User: The target is a bacterial NlpC/P60 domain-containing protein.

Target sequence: MHPYDMQRAAAVAEARKWIGTPYHSCADVRGAGVDCGMLIVRVFVDTGLIPAFDPRPYTEDWHLHRSEERYLGFVTDRCTEVKRPRSGDIVVFRYGRCYSHGGIVTSSDPLSMVHAFQPAGLVYEEMVAHNAELAKPTRRPRAFSLWREGER

Starting binder sequence: QNYTLADLTPEERELYREFRRAMRAYARAYGVPIPDRNLRRLFVYQYRTSGLSPEEFRRRRLGQ

Predicted starting complex, target first:
């Protein structure tokens, strides 16, 4: 038994409850609207895996006018980068010079995730390789884990 | 947006109905009800960006 399998399963189960929620920038209401960043926040907060917080005060910082950098920042502050994502981990994708999209990994082989994807207009689950935009090599995906599993 | 079924062939509309059935079954098991507008948008995005024929899409994406 791996020490975090139940927590990983809880994150995945929570993420799947959001499938069907419409995409709306800066929203965080299951069934009504969510964006890619708030989906991740809500899943980890609502499962109790991280303390409650609202990153939207981060979007009001006077010296930060790029929501994409705030998005990656709150992920990297709470997670450790990993080479091979596992279920419950976060994968992020680069657009131009900033990482501005991501999702919650549901399977690692093949890589699948739940994400709020603006071009599709809602939260859904898919194999990353099946998404024409996200499968491009220039997206240079990076994976992050809440769990530090050095011995496992 | 151009996420309507108006420009789809009869075969593609049948594929959409199969996709919709699968997505609604999945949403009933795990998620929230998905409005028809959002199902159409998701289907058109996934189908048109896949580059697959309807038969290939059914086989490779719907598990037929």
């Amino acid at each position: 038994m791996h020490p975090y399998d139940m927590q990983r399963a809880a994150a995945v189960a929570e993420a799947r409850k959001w499938i069907g929620t419409p995409y709306h920038s800066c929203a965080d209401v299951r069934g009504a609207g969510v964006d890619c960043g708030m989906l991740i926040v809500r899943v980890f907060v609502d499962t109790g895996l991280i303390p409650a917080f609202d990153p939207r005060p981060y979007t009001e910082d006077w010296h930060l006018h790029r929501s994409e950098e705030r998005y990656l920042g709150f992920v990297t502050d709470r997670c450790t980068e990993v080479k091979r994502p596992r279920s419950g981990d976060i994968v992020v994708f680069r657009y131009g010079r900033c990482y501005s999209h991501g999702g919650i990994v549901t399977s690692s082989d093949p890589l699948s995730m739940v994400h709020a994807f603006q071009p599709a207009g809602l939260v859904y689950e898919e194999m990353v390789a099946h998404n024409a935009e996200l499968a491009k090599p220039t997206r240079r995906p990076r994976a992050f884990s809440l769990w530090r599993e050095g011995e496992r | 947006q151009n996420y309507t079924l108006a420009d789809l062939t009869p075969e593609e509309r049948e594929l959409y109905r199969e996709f919709r059935r699968a997505m609604r079954a999945y949403a009933r098991a795990y998620g929230v009800p998905i409005p028809d507008r959002n199902l159409r948008r998701l289907f058109v995005y996934q189908y048109r960006t896949s580059g697959l024929s309807p038969e290939e899409f059914r086989r490779r994406r719907l598990g037929q």

Expert: Every structure here is predicted, and every binding outcome is inferred from those structures, not measured.

User: The first round changes the binder's Tyr30 to Phe, Tyr45 to His and Gln46 to Glu. What happens?

Expert: Tyr30 lies in helix 1 and the other two in helix 2. The starting binder cannot be placed reliably on the target, so their contacts are unknown. Computed binding goes down. The variant's placement is also uncertain, leaving no structural explanation, and the start is kept.

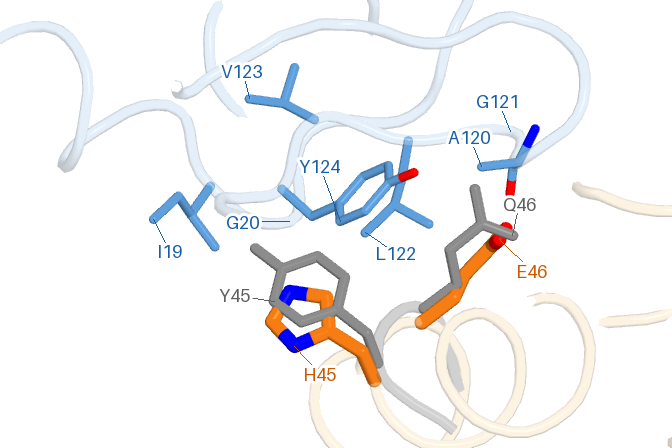
Tyr45 to His and Gln46 to Glu near target Ile19, Leu122 and Tyr124, with the old binder overlaid on the new pose, old side chains gray, new ones orange and target residues blue. Throughout, dashed lines are the polar contacts of just the one model drawn; the discussion ignores those that don't recur across predictions.

User: What about Tyr30 to Phe with Arg58 to Trp and Arg61 to Phe?

Expert: Both arginines are in the binder's helix 3, again without known partners. This set is predicted to impair binding and is dropped. No dependable complex emerges to show why.

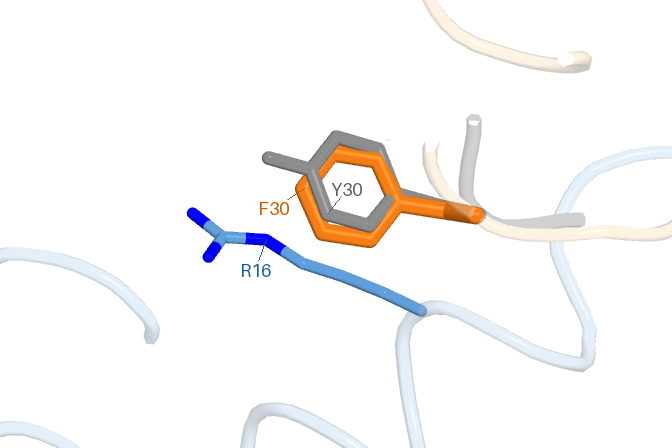
Tyr30 to Phe beside target Arg16.

User: And Arg61 to His alone?

Expert: Arg61 has no contacts that can be assigned. The change is predicted to improve binding, making this the best design so far. The binder now takes a defined position, with His61 against target His130. A compact ring may suit that neighbour better than a long, charged chain.

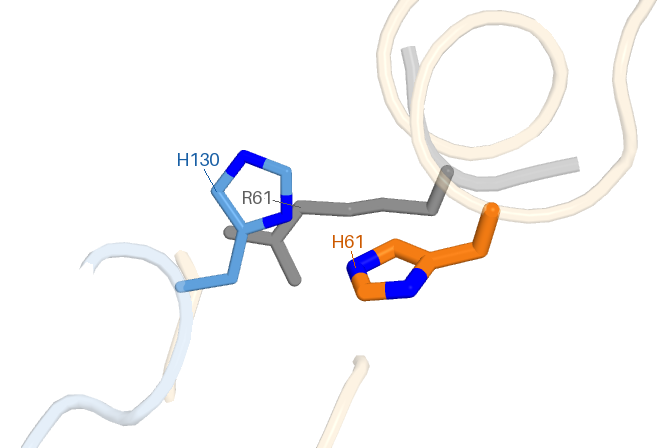
Arg61 to His beside target His130.

User: Building on that, what does Leu42 to Val do?

Expert: Leu42, in helix 2, rests on target Leu122 and Tyr124. Computed binding goes down sharply, and the binder loses its defined position. Valine is also hydrophobic, but probably too short to fill this patch, and it favors helices less. Leucine stays.

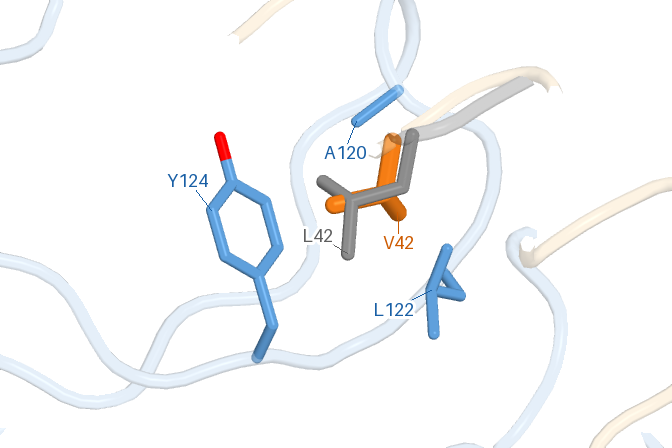
Leu42 to Val near target Ala120, Leu122 and Tyr124.

User: Next come Val32 to Leu, Arg41 to Gln and Tyr45 to Ile.

Expert: Val32, in a loop, shares a backbone hydrogen bond with target Ile19 and touches target Gly20 and Gly31. Arg41, in helix 2, hydrogen-bonds to the target backbone at Gln118 and Pro119 and lies along Ala120 and Gly121. Tyr45 contacts target Phe117, Pro119 and Asn131, hydrogen-bonding to the last.

Together the changes are predicted to impair binding severely and are discarded. No reliable arrangement remains. Losing the arginine's reach or the aromatic ring could be responsible, but the effects cannot be separated.

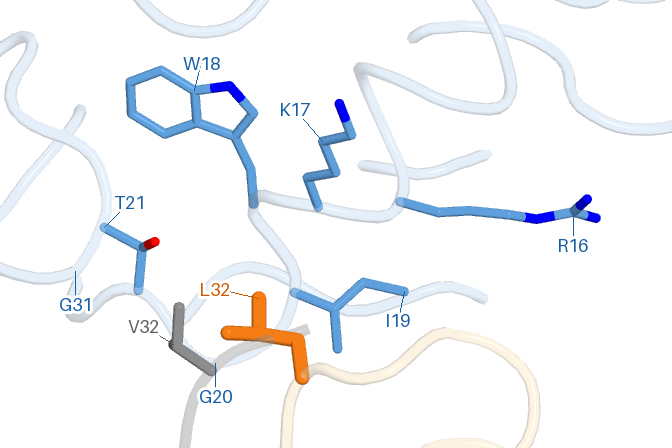
Val32 to Leu near target Ile19, Gly20 and Gly31.

User: How do Arg41 to Val, Leu42 to Arg and Arg60 to Glu fare?

Expert: Arg41 holds the target backbone, Leu42 covers the hydrophobic patch, and Arg60, in helix 3, touches and hydrogen-bonds to target His130. Computed binding goes far down, with no trustworthy pose, so none is kept. Valine cannot make arginine's side-chain hydrogen bonds, and a charge on that patch may add to the cost.

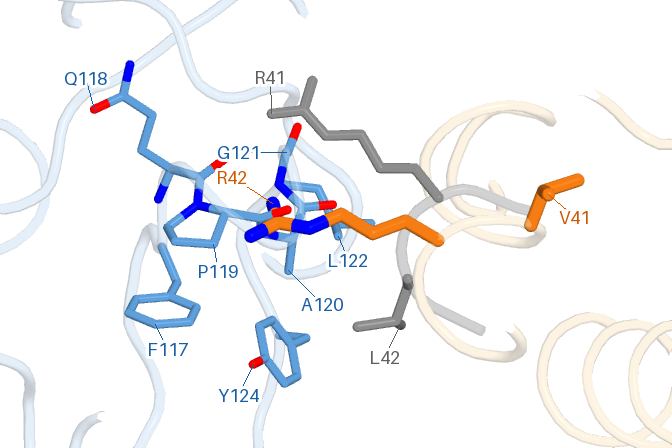
Leu42 to Arg and Arg41 to Val, overlaid on the earlier pose, near target Gln118, Leu122 and Tyr124.

User: What if the only change is Tyr45 to Phe?

Expert: Tyr45 sets its ring against target Phe117 and Pro119 and hydrogen-bonds to target Asn131. Removing its hydroxyl is predicted to impair binding, and the placement becomes uncertain. With this particular set of neighbours, the binder may depend on that hydrogen bond. The best design so far is unchanged.

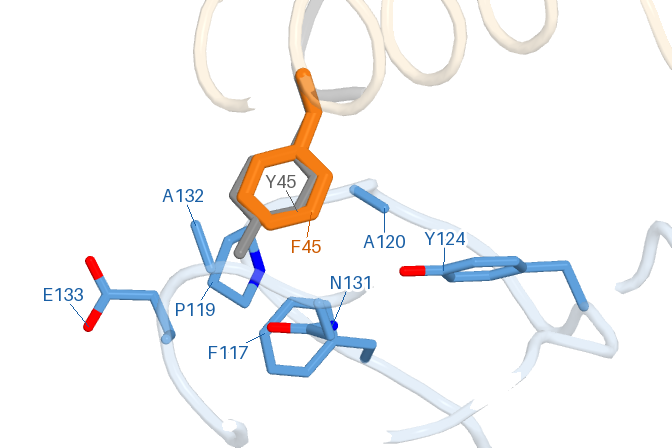
Tyr45 to Phe near target Phe117, Pro119 and Asn131.

User: And Val32 to Arg, Leu42 to Ile and Arg60 to Met?

Expert: Val32 pairs with the backbone of target Ile19, Leu42 meets target Leu122 and Tyr124, and Arg60 meets target His130. Computed binding stays about level, and the set is not adopted.

Arg32 keeps the backbone bond, which needs no particular side chain. Ile42 touches target Ala120 and Tyr124, while Met60 only grazes target Met127 and His130. Elsewhere, binder Asn38 and Gln46 gain hydrogen bonds to the target's Ala120 backbone and Glu126, respectively, while some packing is lost. Gains and losses may cancel.

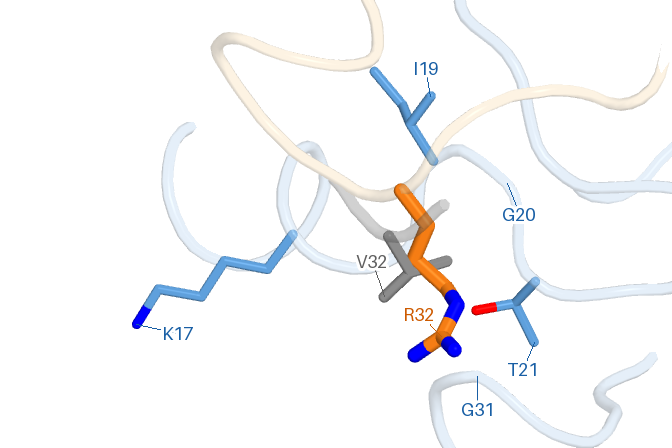
Val32 to Arg near target Ile19, Gly20 and Gly31.

User: What follows from Asn38 to Leu, Tyr45 to Phe and Gln46 to Lys?

Expert: All are in helix 2. Asn38 skims target Pro22 and Ala120 through Leu122, Tyr45 has its ring contacts and bond to target Asn131, and Gln46 hardly reaches target Tyr124 and Glu126. Computed binding goes up greatly, and this becomes the best design so far.

Leu38 settles on target Pro22 and Leu122, and Lys46 forms a salt bridge with target Glu126. Phe45 contacts target Phe117, Pro119, Asn131 and Glu133. Since Phe45 alone is unfavorable, the new hydrophobic packing and charge pairing plausibly make the hydroxyl dispensable, though neither is tested alone.

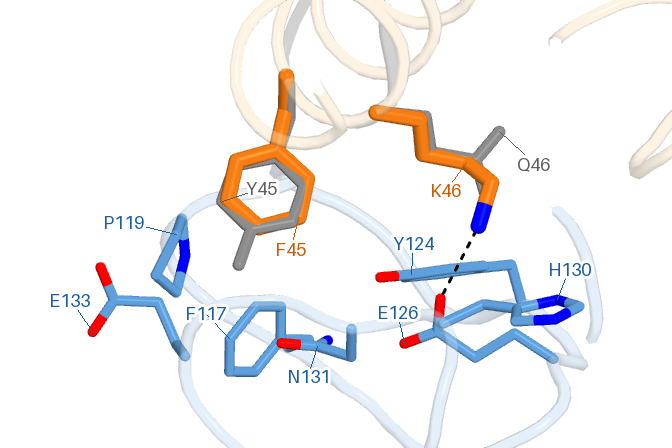
Tyr45 to Phe and Gln46 to Lys near target Phe117, Glu126 and Asn131.

User: From there, what does Arg60 to Gly do?

Expert: Arg60 now simply leans on target His130. Computed binding is essentially unchanged. Glycine makes only faint contact there, suggesting that this side chain contributes little. Arginine is retained.

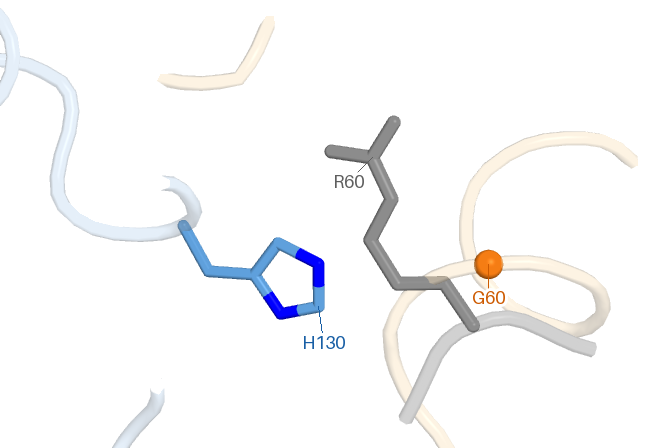
Arg60 to Gly beside target His130.

User: How about Leu38 to His, Lys46 to Phe and His61 to Met?

Expert: Leu38 covers target Pro22 and Leu122, Lys46 pairs with target Glu126, and His61 touches target His130. The combination is predicted to impair binding greatly and is dropped. The binder has no clear placement. Phenylalanine cannot form the salt bridge and histidine is more polar than leucine, but any of the changes could contribute.

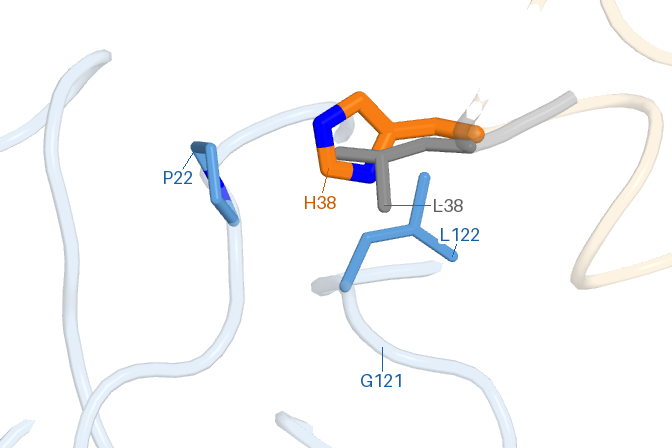
Leu38 to His near target Pro22, Gly121 and Leu122.

User: And Arg60 to Lys?

Expert: Arg60 lies against target His130. Computed binding holds about steady. Lysine makes the same contact, consistent with a tolerant position, and the best design so far stands.

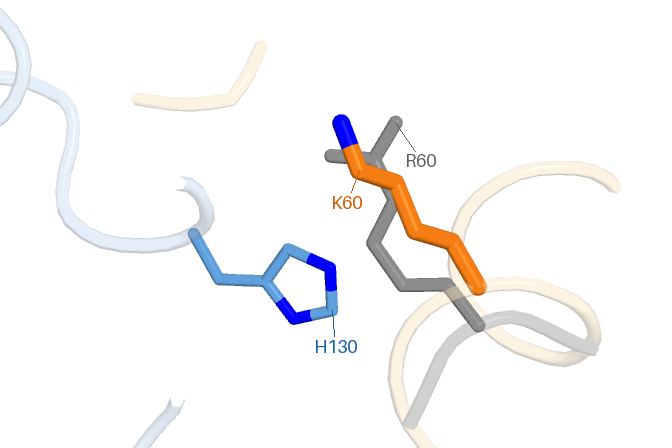
Arg60 to Lys beside target His130.

User: What happens with Leu38 to Tyr?

Expert: Leu38 spans target Pro22 and Leu122. With tyrosine, computed binding goes down. The ring keeps the proline contact but loses the other, so a smaller aliphatic side chain probably fits this spot better. Leu38 remains.

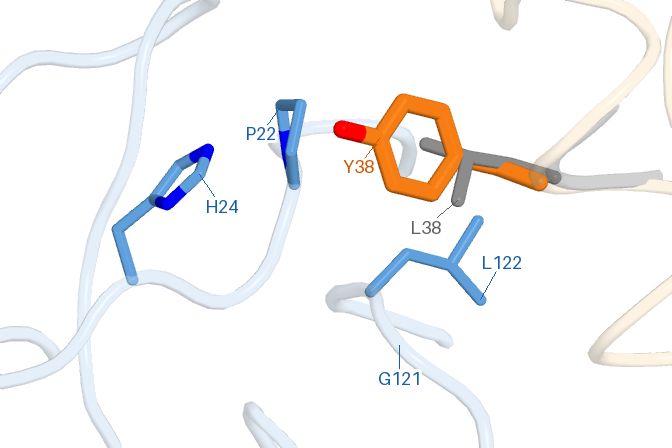
Leu38 to Tyr near target Pro22, His24 and Leu122.

User: This round combines Tyr30 to Met, Leu38 to His and Phe45 to Tyr.

Expert: Tyr30 rests on target Arg16, Leu38 on target Pro22 and Leu122, and Phe45 on the surface around target Phe117. Computed binding goes down steeply, no credible pose remains, and the set is rejected. Both sets containing His38 fare badly, hinting that polarity is unwelcome there, although neither isolates it.

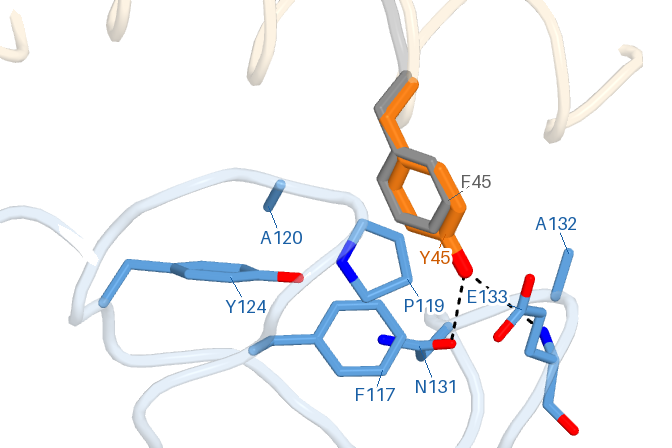
Phe45 to Tyr near target Phe117, Asn131 and Glu133.

User: What about Leu8 to Phe, Tyr30 to Gln and Pro33 to Arg?

Expert: Leu8, in a loop, has no consistent target partner. Tyr30 contacts target Arg16, and Pro33, also in a loop, brushes target Gly20. The set is predicted to improve binding and becomes the best design so far.

The new side chains do little directly: Phe8 has no consistent partner, Gln30 grazes target Arg16, and Arg33 grazes target Ile19 and Gly20. However, binder Val32 trades its backbone bond and glycine contacts for packing against target Lys17 and Ile19, and binder Phe45 also reaches target Ala120. The loop may be resettling, but the contacts do not clearly explain the gain.

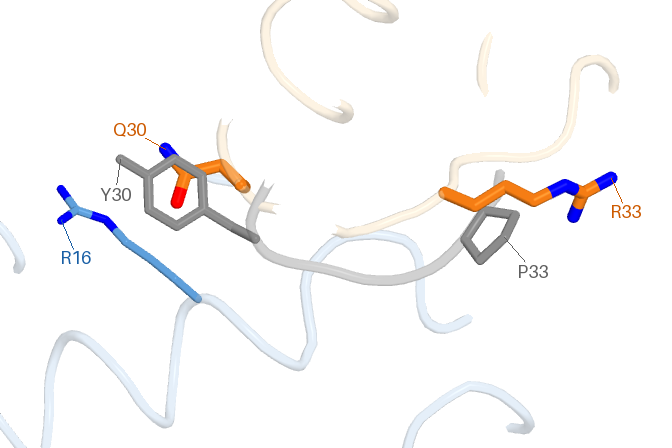
Tyr30 to Gln and Pro33 to Arg, with target Arg16.

User: Next are Val32 to Met, Arg41 to Met and Arg60 to Tyr.

Expert: Val32 touches target Lys17 and Ile19, Arg41 bonds to the backbone of target Gln118, and Arg60 meets target His130. These changes are predicted to impair binding strongly and are not kept. The pose becomes unreliable. Methionine is long but lacks arginine's hydrogen-bond donors, which is one possible cause.

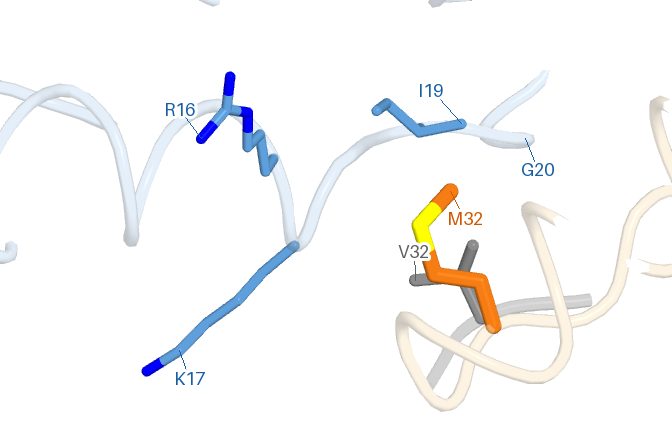
Val32 to Met, overlaid on the earlier pose, near target Lys17 and Ile19.

User: And Leu38 to Pro, Arg41 to Glu and Arg60 to Met?

Expert: Leu38 sits on target Pro22 and Leu122, Arg41 on target Gln118, Ala120 and Gly121, and Arg60 on target His130. Computed binding goes far down, without a settled pose, and the set is discarded. Proline may distort helix 2, and glutamate is poorly suited to donating a hydrogen bond to a backbone carbonyl.

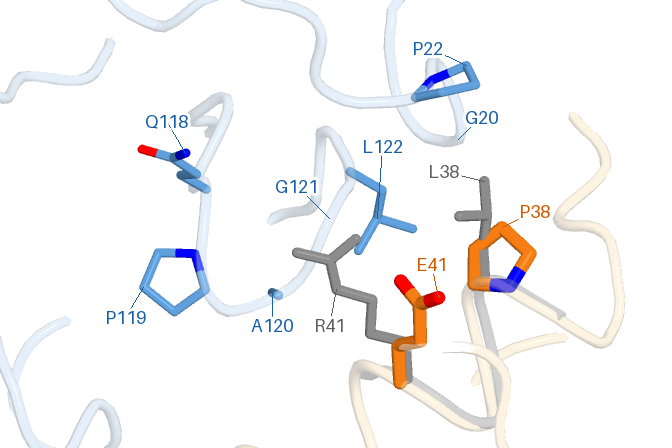
Leu38 to Pro and Arg41 to Glu near target Pro22, Gln118 and Leu122.

User: What do Tyr26 to Arg, Val32 to Trp and Arg41 to Val do?

Expert: Tyr26, in helix 1, lies against target Ile19 and hydrogen-bonds to target Glu125. Val32 contacts target Lys17 and Ile19, and Arg41 holds the target backbone at Gln118. Computed binding goes down heavily, so none is carried forward. The binder cannot be placed with confidence. Lost hydrogen bonds or crowding by tryptophan could each contribute.

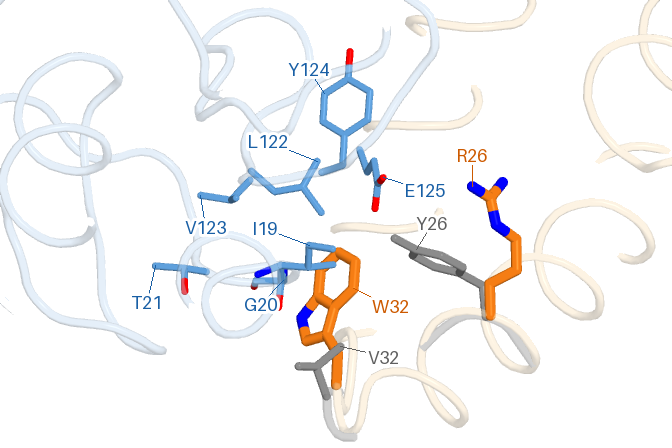
Val32 to Trp and Tyr26 to Arg, overlaid on the earlier pose, near target Ile19, Gly20 and Glu125.

User: Which design is best overall, and what does this target want from a binder?

Expert: The best carries Leu8 to Phe, Tyr30 to Gln, Pro33 to Arg, Asn38 to Leu, Tyr45 to Phe, Gln46 to Lys and Arg61 to His. Its computed binding is far above the start's, and its interface is confidently predicted.

Final sequence: QNYTLADFTPEERELYREFRRAMRAYARAQGVRIPDRLLRRLFVFKYRTSGLSPEEFRRRHLGQ

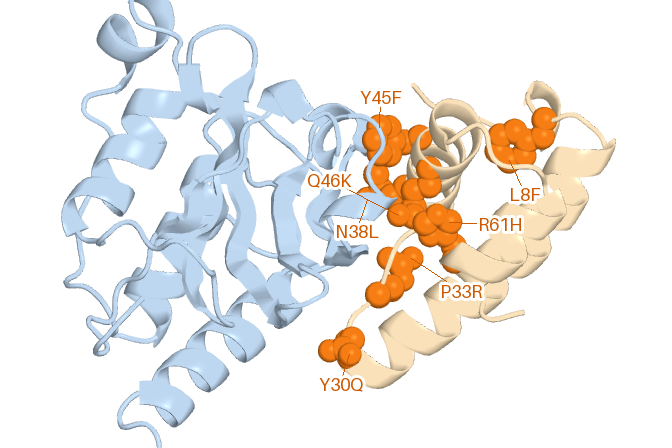
The whole final complex, with the target pale blue, the binder pale orange and side chains that differ from the start as orange spheres.

The predictions favor an interface centered on binder helix 2. They prefer leucine at 38, against target Pro22 and Leu122, and a leucine-sized hydrophobic residue at 42, against target Leu122 and Tyr124. Position 45 suits an aromatic ring against target Phe117 and Pro119, with phenylalanine favored only in the company of binder Leu38 and Lys46. That lysine supplies a positive charge for target Glu126. Binder Arg41 donates a hydrogen bond to the target backbone, and every set replacing it fares much worse, though it is never changed alone.

Around this core, binder Tyr26 offers a ring to target Ile19 and a hydrogen bond to target Glu125, while hydrophobic Val32 and Ile34 in the binder's loop also cover target Ile19. Facing target His130, binder position 61 favors histidine over arginine, whereas position 60 accepts lysine or even glycine.

The predictions argue against shortening position 42 to valine or putting tyrosine at 38. Less directly, from combined changes, they also discourage histidine or proline at 38, a charge at 42, and giving up Arg41 or the Lys46 salt bridge.